Biochemist: The target is the UPF0342 protein STH1710 from Bacillota, or possibly one domain of it: MYDHAHSLARALKESQEYKSFQAAREKIKGKPAAEQMIADFHKRQMELQAEVLQGKELTQEQKEGLERLYNVLIQDLDIRDYLMAEQRLGTLLSDVYKIIGEAVDVDLPFTK

The starting binder is a nanobody, numbered sequentially rather than by an antibody scheme: QVQLVESGGGLVQPGGSLRLSCAASGFTISSYVVNWYRQVPGQGLEWVTSILTSGATHYADSVKGRFTVSRDNPKSTVSLQMNSLKPEDTGVYYCMANDLVLTPDYHWGQGTQVTVSS

Backbone model:
């Protein structure tokens, strides 16, 4: 089992999605203003995600505020490349988790 | 029951035009950022354009000035007008809808083929 998990991890590291993300991250590395803007965006995302997990419905103003921040970020080429690469990698990871979840028809308390 | 379906692909000569459509069902498209990606032969997915819920648009440098993205929320569609097509625009075009809060929960279409060849 763990041999296959390590093989999957190696395959993920060899993926175009991961390589593109790493390349985009290297362009951001050493640019504190860009790194801070990305971090602030992710922090705001996590704050809103936490409200949703608490059962709250987000207001239209909260959604629009996050989108306004996103709109500013993607005007910068390097930040845009980073966020787009992050979305592609996120899709790959989500697909992998979905394949695993569909194959394993066992409801364990820690896999949720 | 969440679906995105692309249409409008086809074969066109260099310099020609195509209009792609992305139709959403089972969810409210107006609440989503909608993106177009393309799979170029021998390469990974390339981001092409995004249209935000506000209607703001962004384009990759390779298509800026030639492609125009638009949304029609009452019809639950997003369109990509592609003008002055080049052979390098050949690929499978995918629409993708994402909610900026609910990542990584993305909705992808199955793709439509665009071929630019003389």

Where does it sit?

Structural biologist: On a largely helical surface. CDR2 meets the target around Glu67 and Asn71, CDR3 spans target Gln45 to Thr91, and the framework rests on target Arg80, Met84 and Arg88. Structures and binding effects alike are predictions, not measurements, and may be mistaken. Each step is compared with the parent, the best design so far. Substituted residues are always the binder's, and the residues they touch are the target's.

Biochemist: What does Leu100→Trp/Leu102→Gly do in CDR3?

Structural biologist: Leu100 packs against Leu66, Glu67 and Tyr70, with a backbone hydrogen bond to Gln45, while Leu102 only grazes Val52. The modelled interface deteriorates sharply. No reliable pose emerges. Tryptophan may be too bulky, or glycine may loosen the loop; their effects can't be separated.

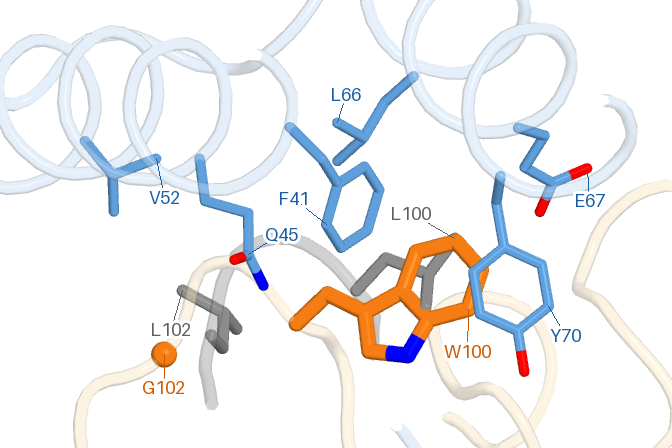
Leu100→Trp/Leu102→Gly near target Gln45, Val52, Leu66 and Tyr70, with old side chains gray, new ones orange and target residues blue. These views use one predicted model apiece and draw its polar contacts as dashes; some don't hold up in repeat predictions, and the text doesn't count them.

Biochemist: And Thr53→Arg, in CDR2?

Structural biologist: Thr53 lies against Glu67 and hydrogen-bonds to it through both backbone and side chain. By the model, the variant is far less likely to bind. Arginine keeps the backbone bond and trades the other for a salt bridge. A long, flexible side chain probably anchors Glu67 less well than a short hydroxyl does.

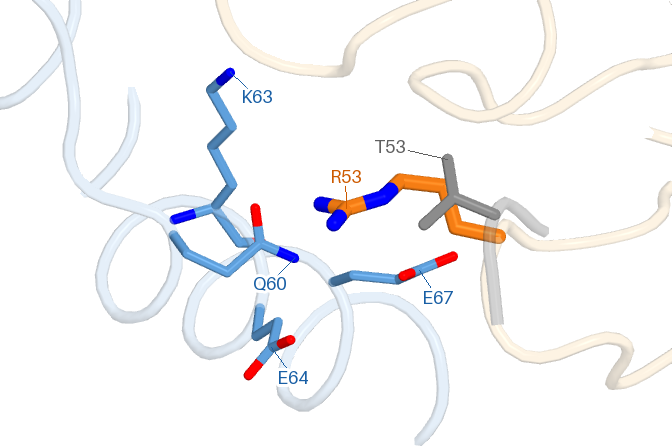
Thr53→Arg near target Lys63, Glu64 and Glu67.

Biochemist: What about the isomer swap Leu100→Ile?

Structural biologist: This is the leucine against Leu66, Glu67 and Tyr70. The modelled interface becomes much worse. Isoleucine keeps the same partners, so the contacts don't explain it. Branching next to the backbone may suit this spot poorly.

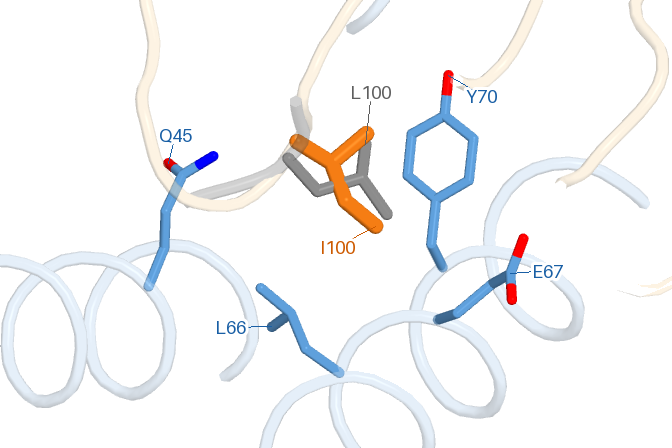
Leu100→Ile near target Gln45, Leu66, Glu67 and Tyr70.

Biochemist: How does Met96→Asn fare?

Structural biologist: Met96, at the base of CDR3, just brushes Gln87. The model makes binding much less likely. Asparagine gains a hydrogen bond to Gln87, but binder Tyr106 leaves target Gly90 and binder Trp108 loses target Thr91. Methionine may be supporting those neighbours.

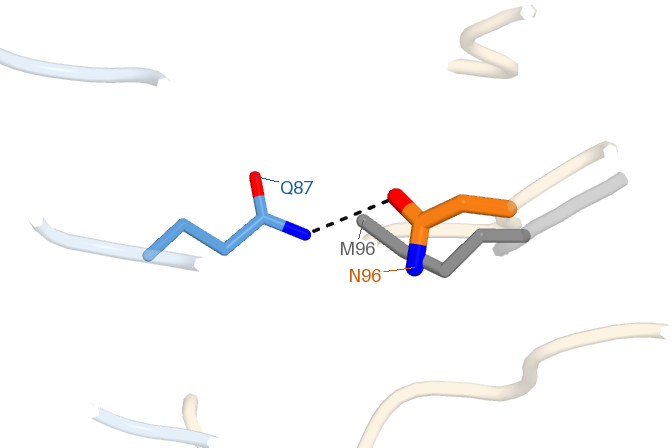
Met96→Asn beside target Gln87.

Biochemist: What happens with Tyr106→Phe?

Structural biologist: Tyr106, in CDR3, rests on Gln87, Gly90 and Thr91. The modelled interface suffers a large decline. Phenylalanine touches the same residues, so the contacts offer no explanation. Perhaps this fairly polar patch favors a side chain with a polar tip.

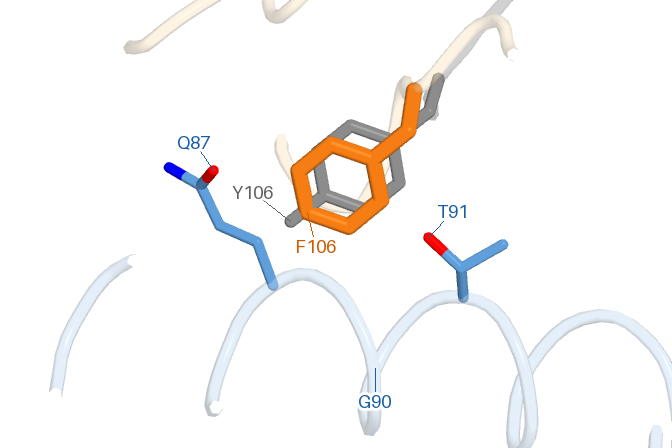
Tyr106→Phe near target Gln87, Gly90 and Thr91.

Biochemist: And the pair Tyr59→Asn/Leu100→Phe?

Structural biologist: Tyr59, in CDR2, hardly reaches Arg80, whereas Leu100 is well packed against Leu66, Glu67 and Tyr70. Predicted binding is far less likely. The model can't place the nanobody with confidence. I suspect the ring at 100, given the other replacements there, but Asn59 could contribute.

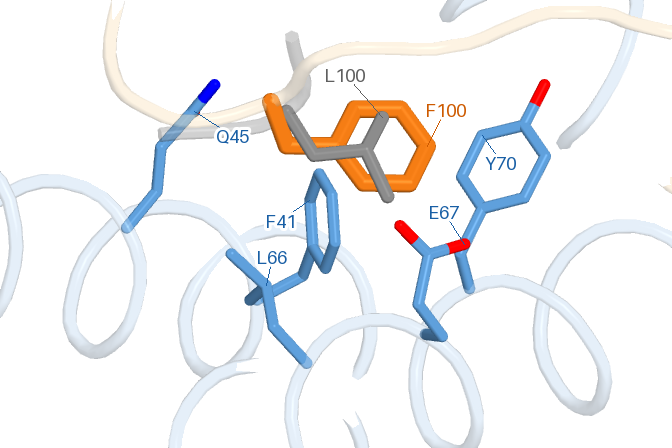
Leu100→Phe near target Phe41, Leu66 and Tyr70.

Biochemist: What do the charges in Leu52→Lys/Tyr59→Glu do?

Structural biologist: Leu52, in CDR2, lies across Glu67, Tyr70 and Asn71, and Tyr59 skims Arg80. The modelled interface deteriorates badly. There is no dependable pose, although each new charge has an opposite one nearby. Burying lysine in place of leucine may be costly, but neither substitution is isolated.

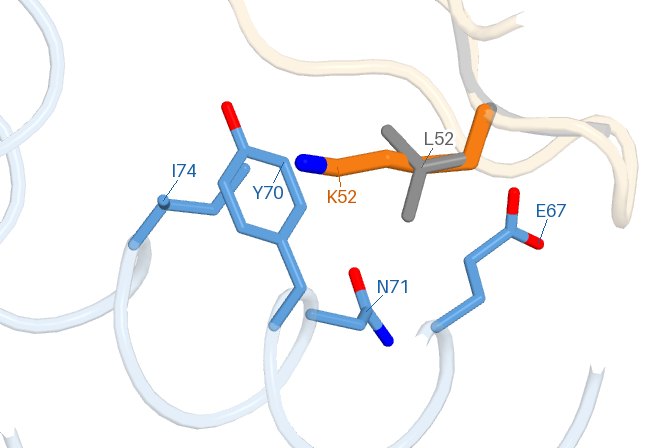
Leu52→Lys, laid onto the parent's pose, near target Glu67, Tyr70 and Asn71.

Biochemist: How about His58→Gly/Leu102→His?

Structural biologist: His58, in CDR2, hydrogen-bonds to Asn71 and leans on Ile74; Leu102 has only its light touch on Val52. This variant is much less likely to bind, by the model. Neither new residue holds a stable contact, and binder Ser54 loses its bond to target Glu67, though a few contacts form elsewhere. Removing the ring at 58 plausibly unsettles CDR2, but His102 may share the blame.

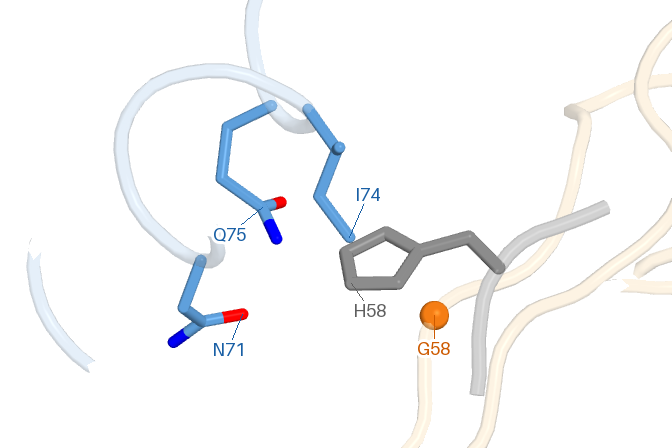
His58→Gly near target Asn71, Ile74 and Gln75.

Biochemist: What comes of Val101→Phe?

Structural biologist: Val101, in CDR3, nestles among Leu48, Gln49 and Leu58, and its backbone hydrogen-bonds to Gln49. The modelled interface worsens greatly. No convincing pose remains, which suggests this greasy niche fits valine but not an aromatic ring.

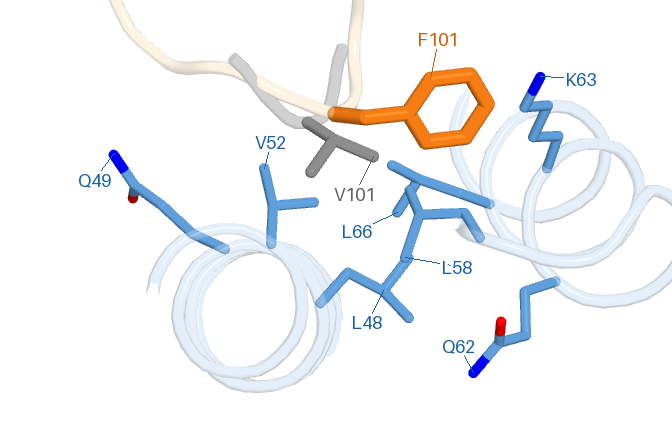
Val101→Phe near target Leu48, Gln49, Val52 and Leu58.

Biochemist: And Val101→Pro/Leu102→Ile?

Structural biologist: Val101 has that niche and its bond to Gln49, with Leu102 at the edge of Val52. Binding becomes far less likely in the model. Again the pose is uncertain. Proline has no backbone NH to donate and restricts the loop's shape, either of which could matter, as could Ile102.

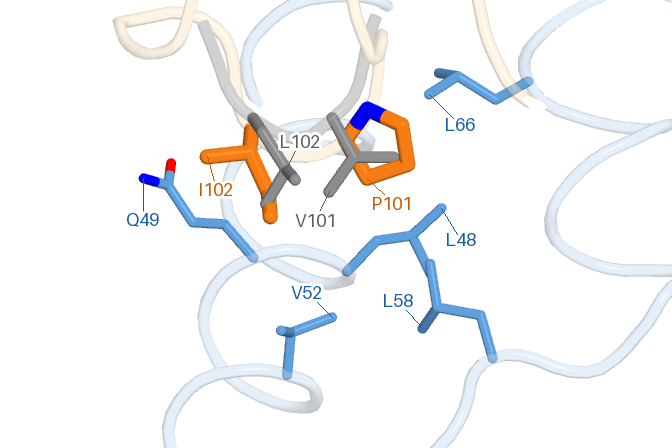
Val101→Pro/Leu102→Ile near target Leu48, Gln49, Val52 and Leu58.

Biochemist: Back in CDR2, what does Ser54→Tyr do?

Structural biologist: Ser54 makes a backbone hydrogen bond to Glu67. The modelled interface deteriorates. That bond disappears, and tyrosine only skirts Glu64, Glu67 and Arg68. The larger side chain probably nudges the backbone out of position.

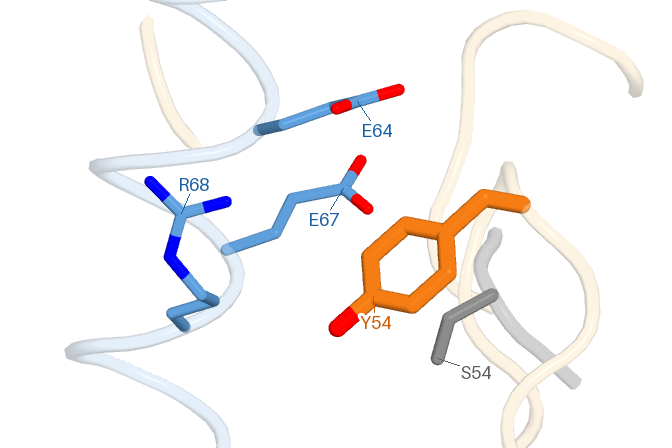
Ser54→Tyr near target Glu64, Glu67 and Arg68.

Biochemist: And Ser54→His?

Structural biologist: The parent still has serine's backbone bond to Glu67. With histidine, the model finds binding much less likely. It yields no trustworthy pose. Both rings do worse than serine, so a small residue seems preferred, though size can't explain why histidine fares worse than tyrosine.

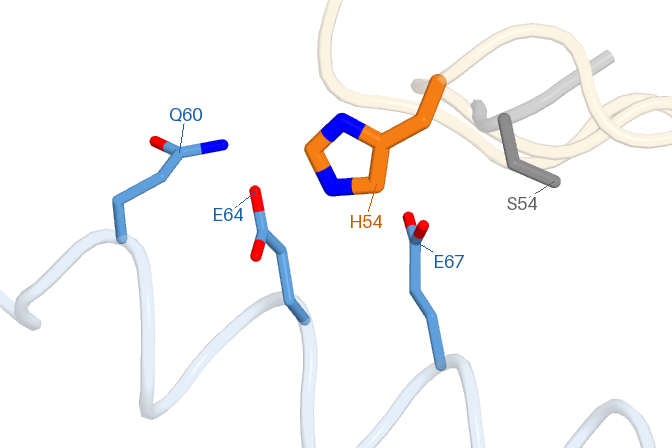
Ser54→His near target Gln60, Glu64 and Glu67.

Biochemist: What about Asn98→Arg, in CDR3?

Structural biologist: Asn98 makes only glancing contact with Gln87. The modelled interface is about as good as before. Arginine packs against Gln87 and hydrogen-bonds to it, and binder Asp105 gains a salt bridge to target Lys112. However, binder Leu100 loses target Leu66, and binder Tyr106 loses target Gln87 and Gly90. Gains and losses seem to cancel, and the parent stays.

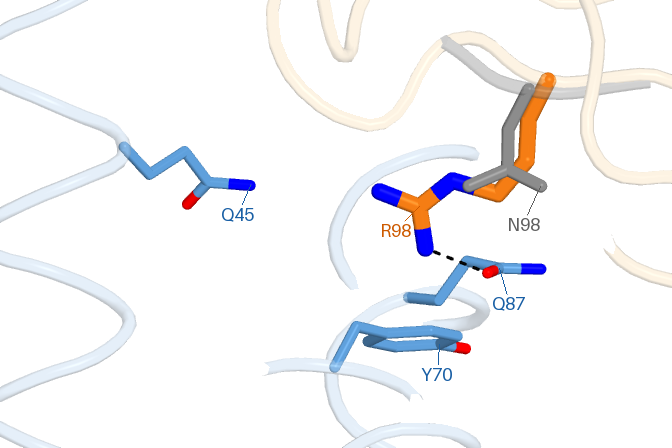
Asn98→Arg near target Gln45, Tyr70 and Gln87.

Biochemist: How does Val33→Ile fare?

Structural biologist: Val33, in CDR1, scarcely touches Glu67. The modelled interface improves. Isoleucine packs against Tyr70, so its extra carbon probably fills a gap beside that ring. This variant becomes the parent.

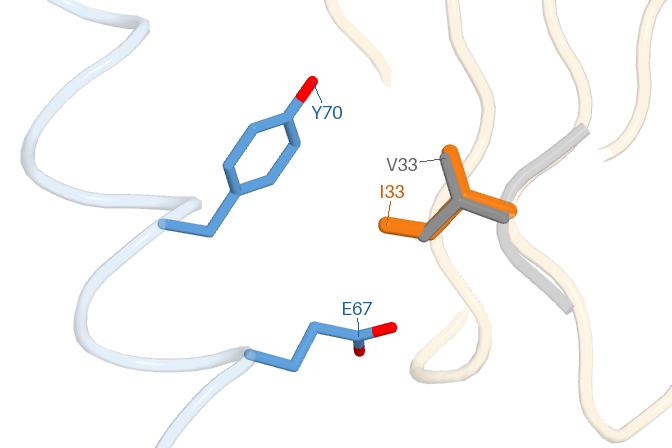
Val33→Ile near target Glu67 and Tyr70.

Biochemist: On that parent, what does Tyr59→Arg do?

Structural biologist: Tyr59 sits on the fringe, brushing Arg80. The predicted chance of binding is essentially unchanged. Arginine is just as peripheral, which hints that the earlier pairs involving 59 suffered mainly from their other substitution. The parent keeps tyrosine.

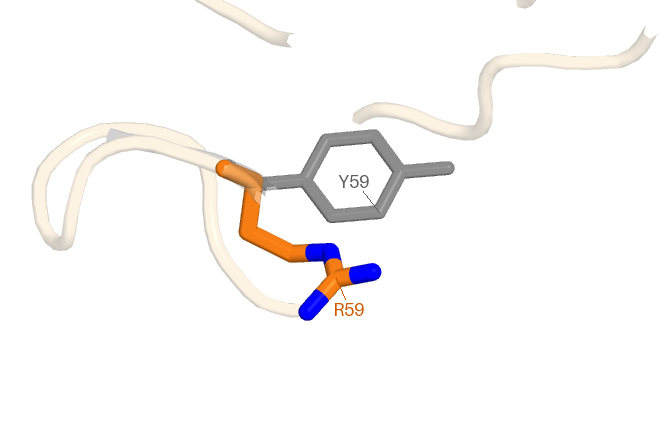
Tyr59→Arg, with no target residue close enough to be drawn.

Biochemist: And Tyr106→Glu?

Structural biologist: Tyrosine's ring lies over Gln87, Gly90 and Thr91. By the model, the variant is more likely to bind. Glutamate hydrogen-bonds to Gln87 and Thr91, packs against Thr91 and forms a salt bridge with Arg88. That apparently outweighs binder Trp108 losing target Thr91 and binder Leu45 losing its packing on target Arg88. Together with the phenylalanine result, it suggests this patch rewards polar partners. Glu106 joins Ile33 in the parent.

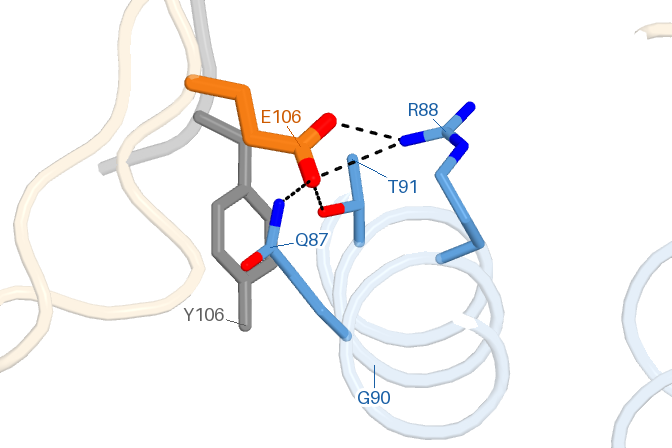
Tyr106→Glu near target Gln87, Arg88 and Thr91.

Biochemist: What happens with Asn98→Phe/Thr103→Val?

Structural biologist: Both are lightly engaged CDR3 residues, Asn98 near Gln87 and Thr103 near Gln45 and Gln49. The modelled interface gets better. Phenylalanine packs against Gln87, while valine only grazes all of those glutamines. Added nonpolar packing may be the reason, but the credit belongs to the pair, and both are carried forward.

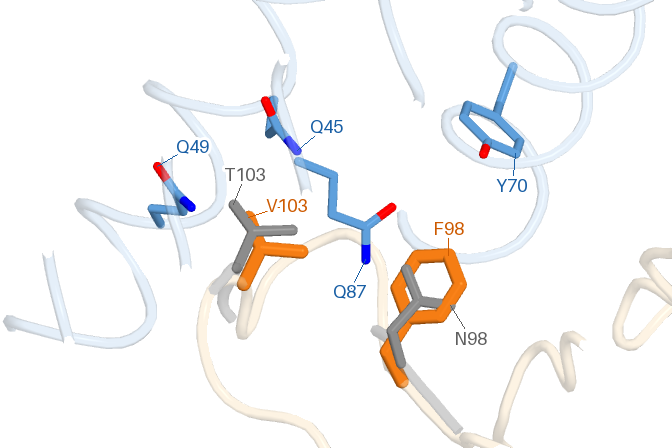
Asn98→Phe/Thr103→Val near target Gln45, Gln49, Tyr70 and Gln87.

Biochemist: And Ile33→Gly/Phe98→Gly?

Structural biologist: Ile33 rests against Tyr70, and Phe98 against Gln87. The modelled interface deteriorates steeply. No pose is well supported. Glycines remove the packing and probably make both loops floppier, though I can't say which loss matters more. The parent stands.

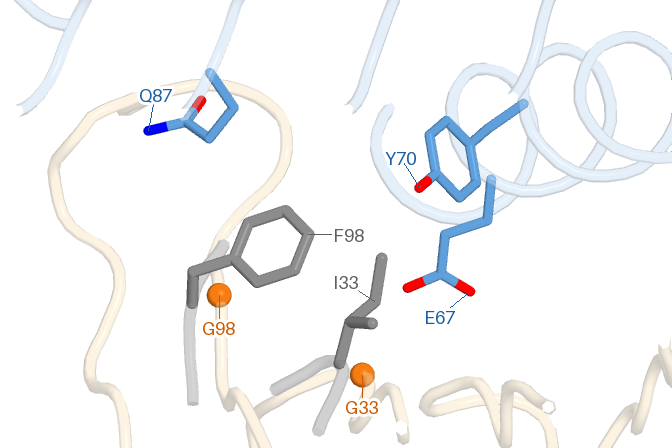
Ile33→Gly/Phe98→Gly near target Glu67, Tyr70 and Gln87.

Biochemist: Which design is best overall?

Structural biologist: The one carrying Val33→Ile/Asn98→Phe/Thr103→Val/Tyr106→Glu. It has a confidently modelled interface and is predicted to be far more likely to bind than the start: QVQLVESGGGLVQPGGSLRLSCAASGFTISSYIVNWYRQVPGQGLEWVTSILTSGATHYADSVKGRFTVSRDNPKSTVSLQMNSLKPEDTGVYYCMAFDLVLVPDEHWGQGTQVTVSS

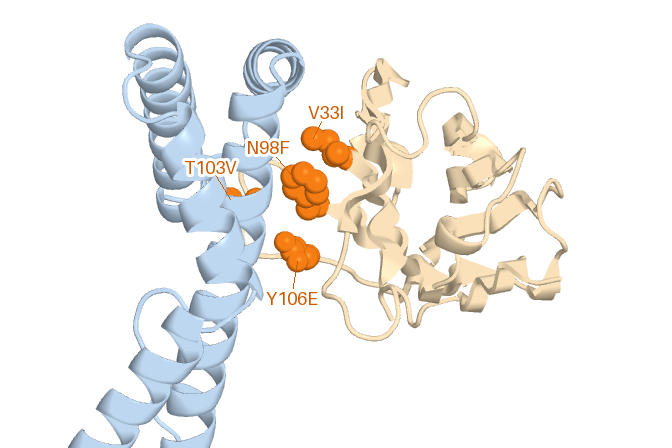
The final complex, target pale blue and binder pale orange, with side chains that differ from the start as orange spheres.

Biochemist: So what does this target want from a binder?

Structural biologist: The predictions favor closely fitted aliphatic side chains on its hydrophobic patches: binder Leu100 against target Leu66 and Tyr70, Val101 between target Leu48 and Leu58, and Ile33 against target Tyr70. Backbone hydrogen bonds to target Gln45 and Gln49 hold that stretch of CDR3.

Around target Glu67 and Asn71, they favor small polar residues at binder 53 and 54, flanked by Leu52 and His58. Target Gln87, Arg88 and Thr91 suit an acidic residue at binder 106, with Phe98, introduced alongside Val103, packing nearby. Binder Met96 seems worth keeping as support, while 59 tolerates arginine.

They disfavor rings at binder 54 and 101, isoleucine and probably aromatics at 100, arginine at 53 and phenylalanine at 106. Every pair that introduces glycine or proline into the loops also does poorly. And a new hydrogen bond or salt bridge is no predicted gain in itself, especially when it displaces a contact that already fits.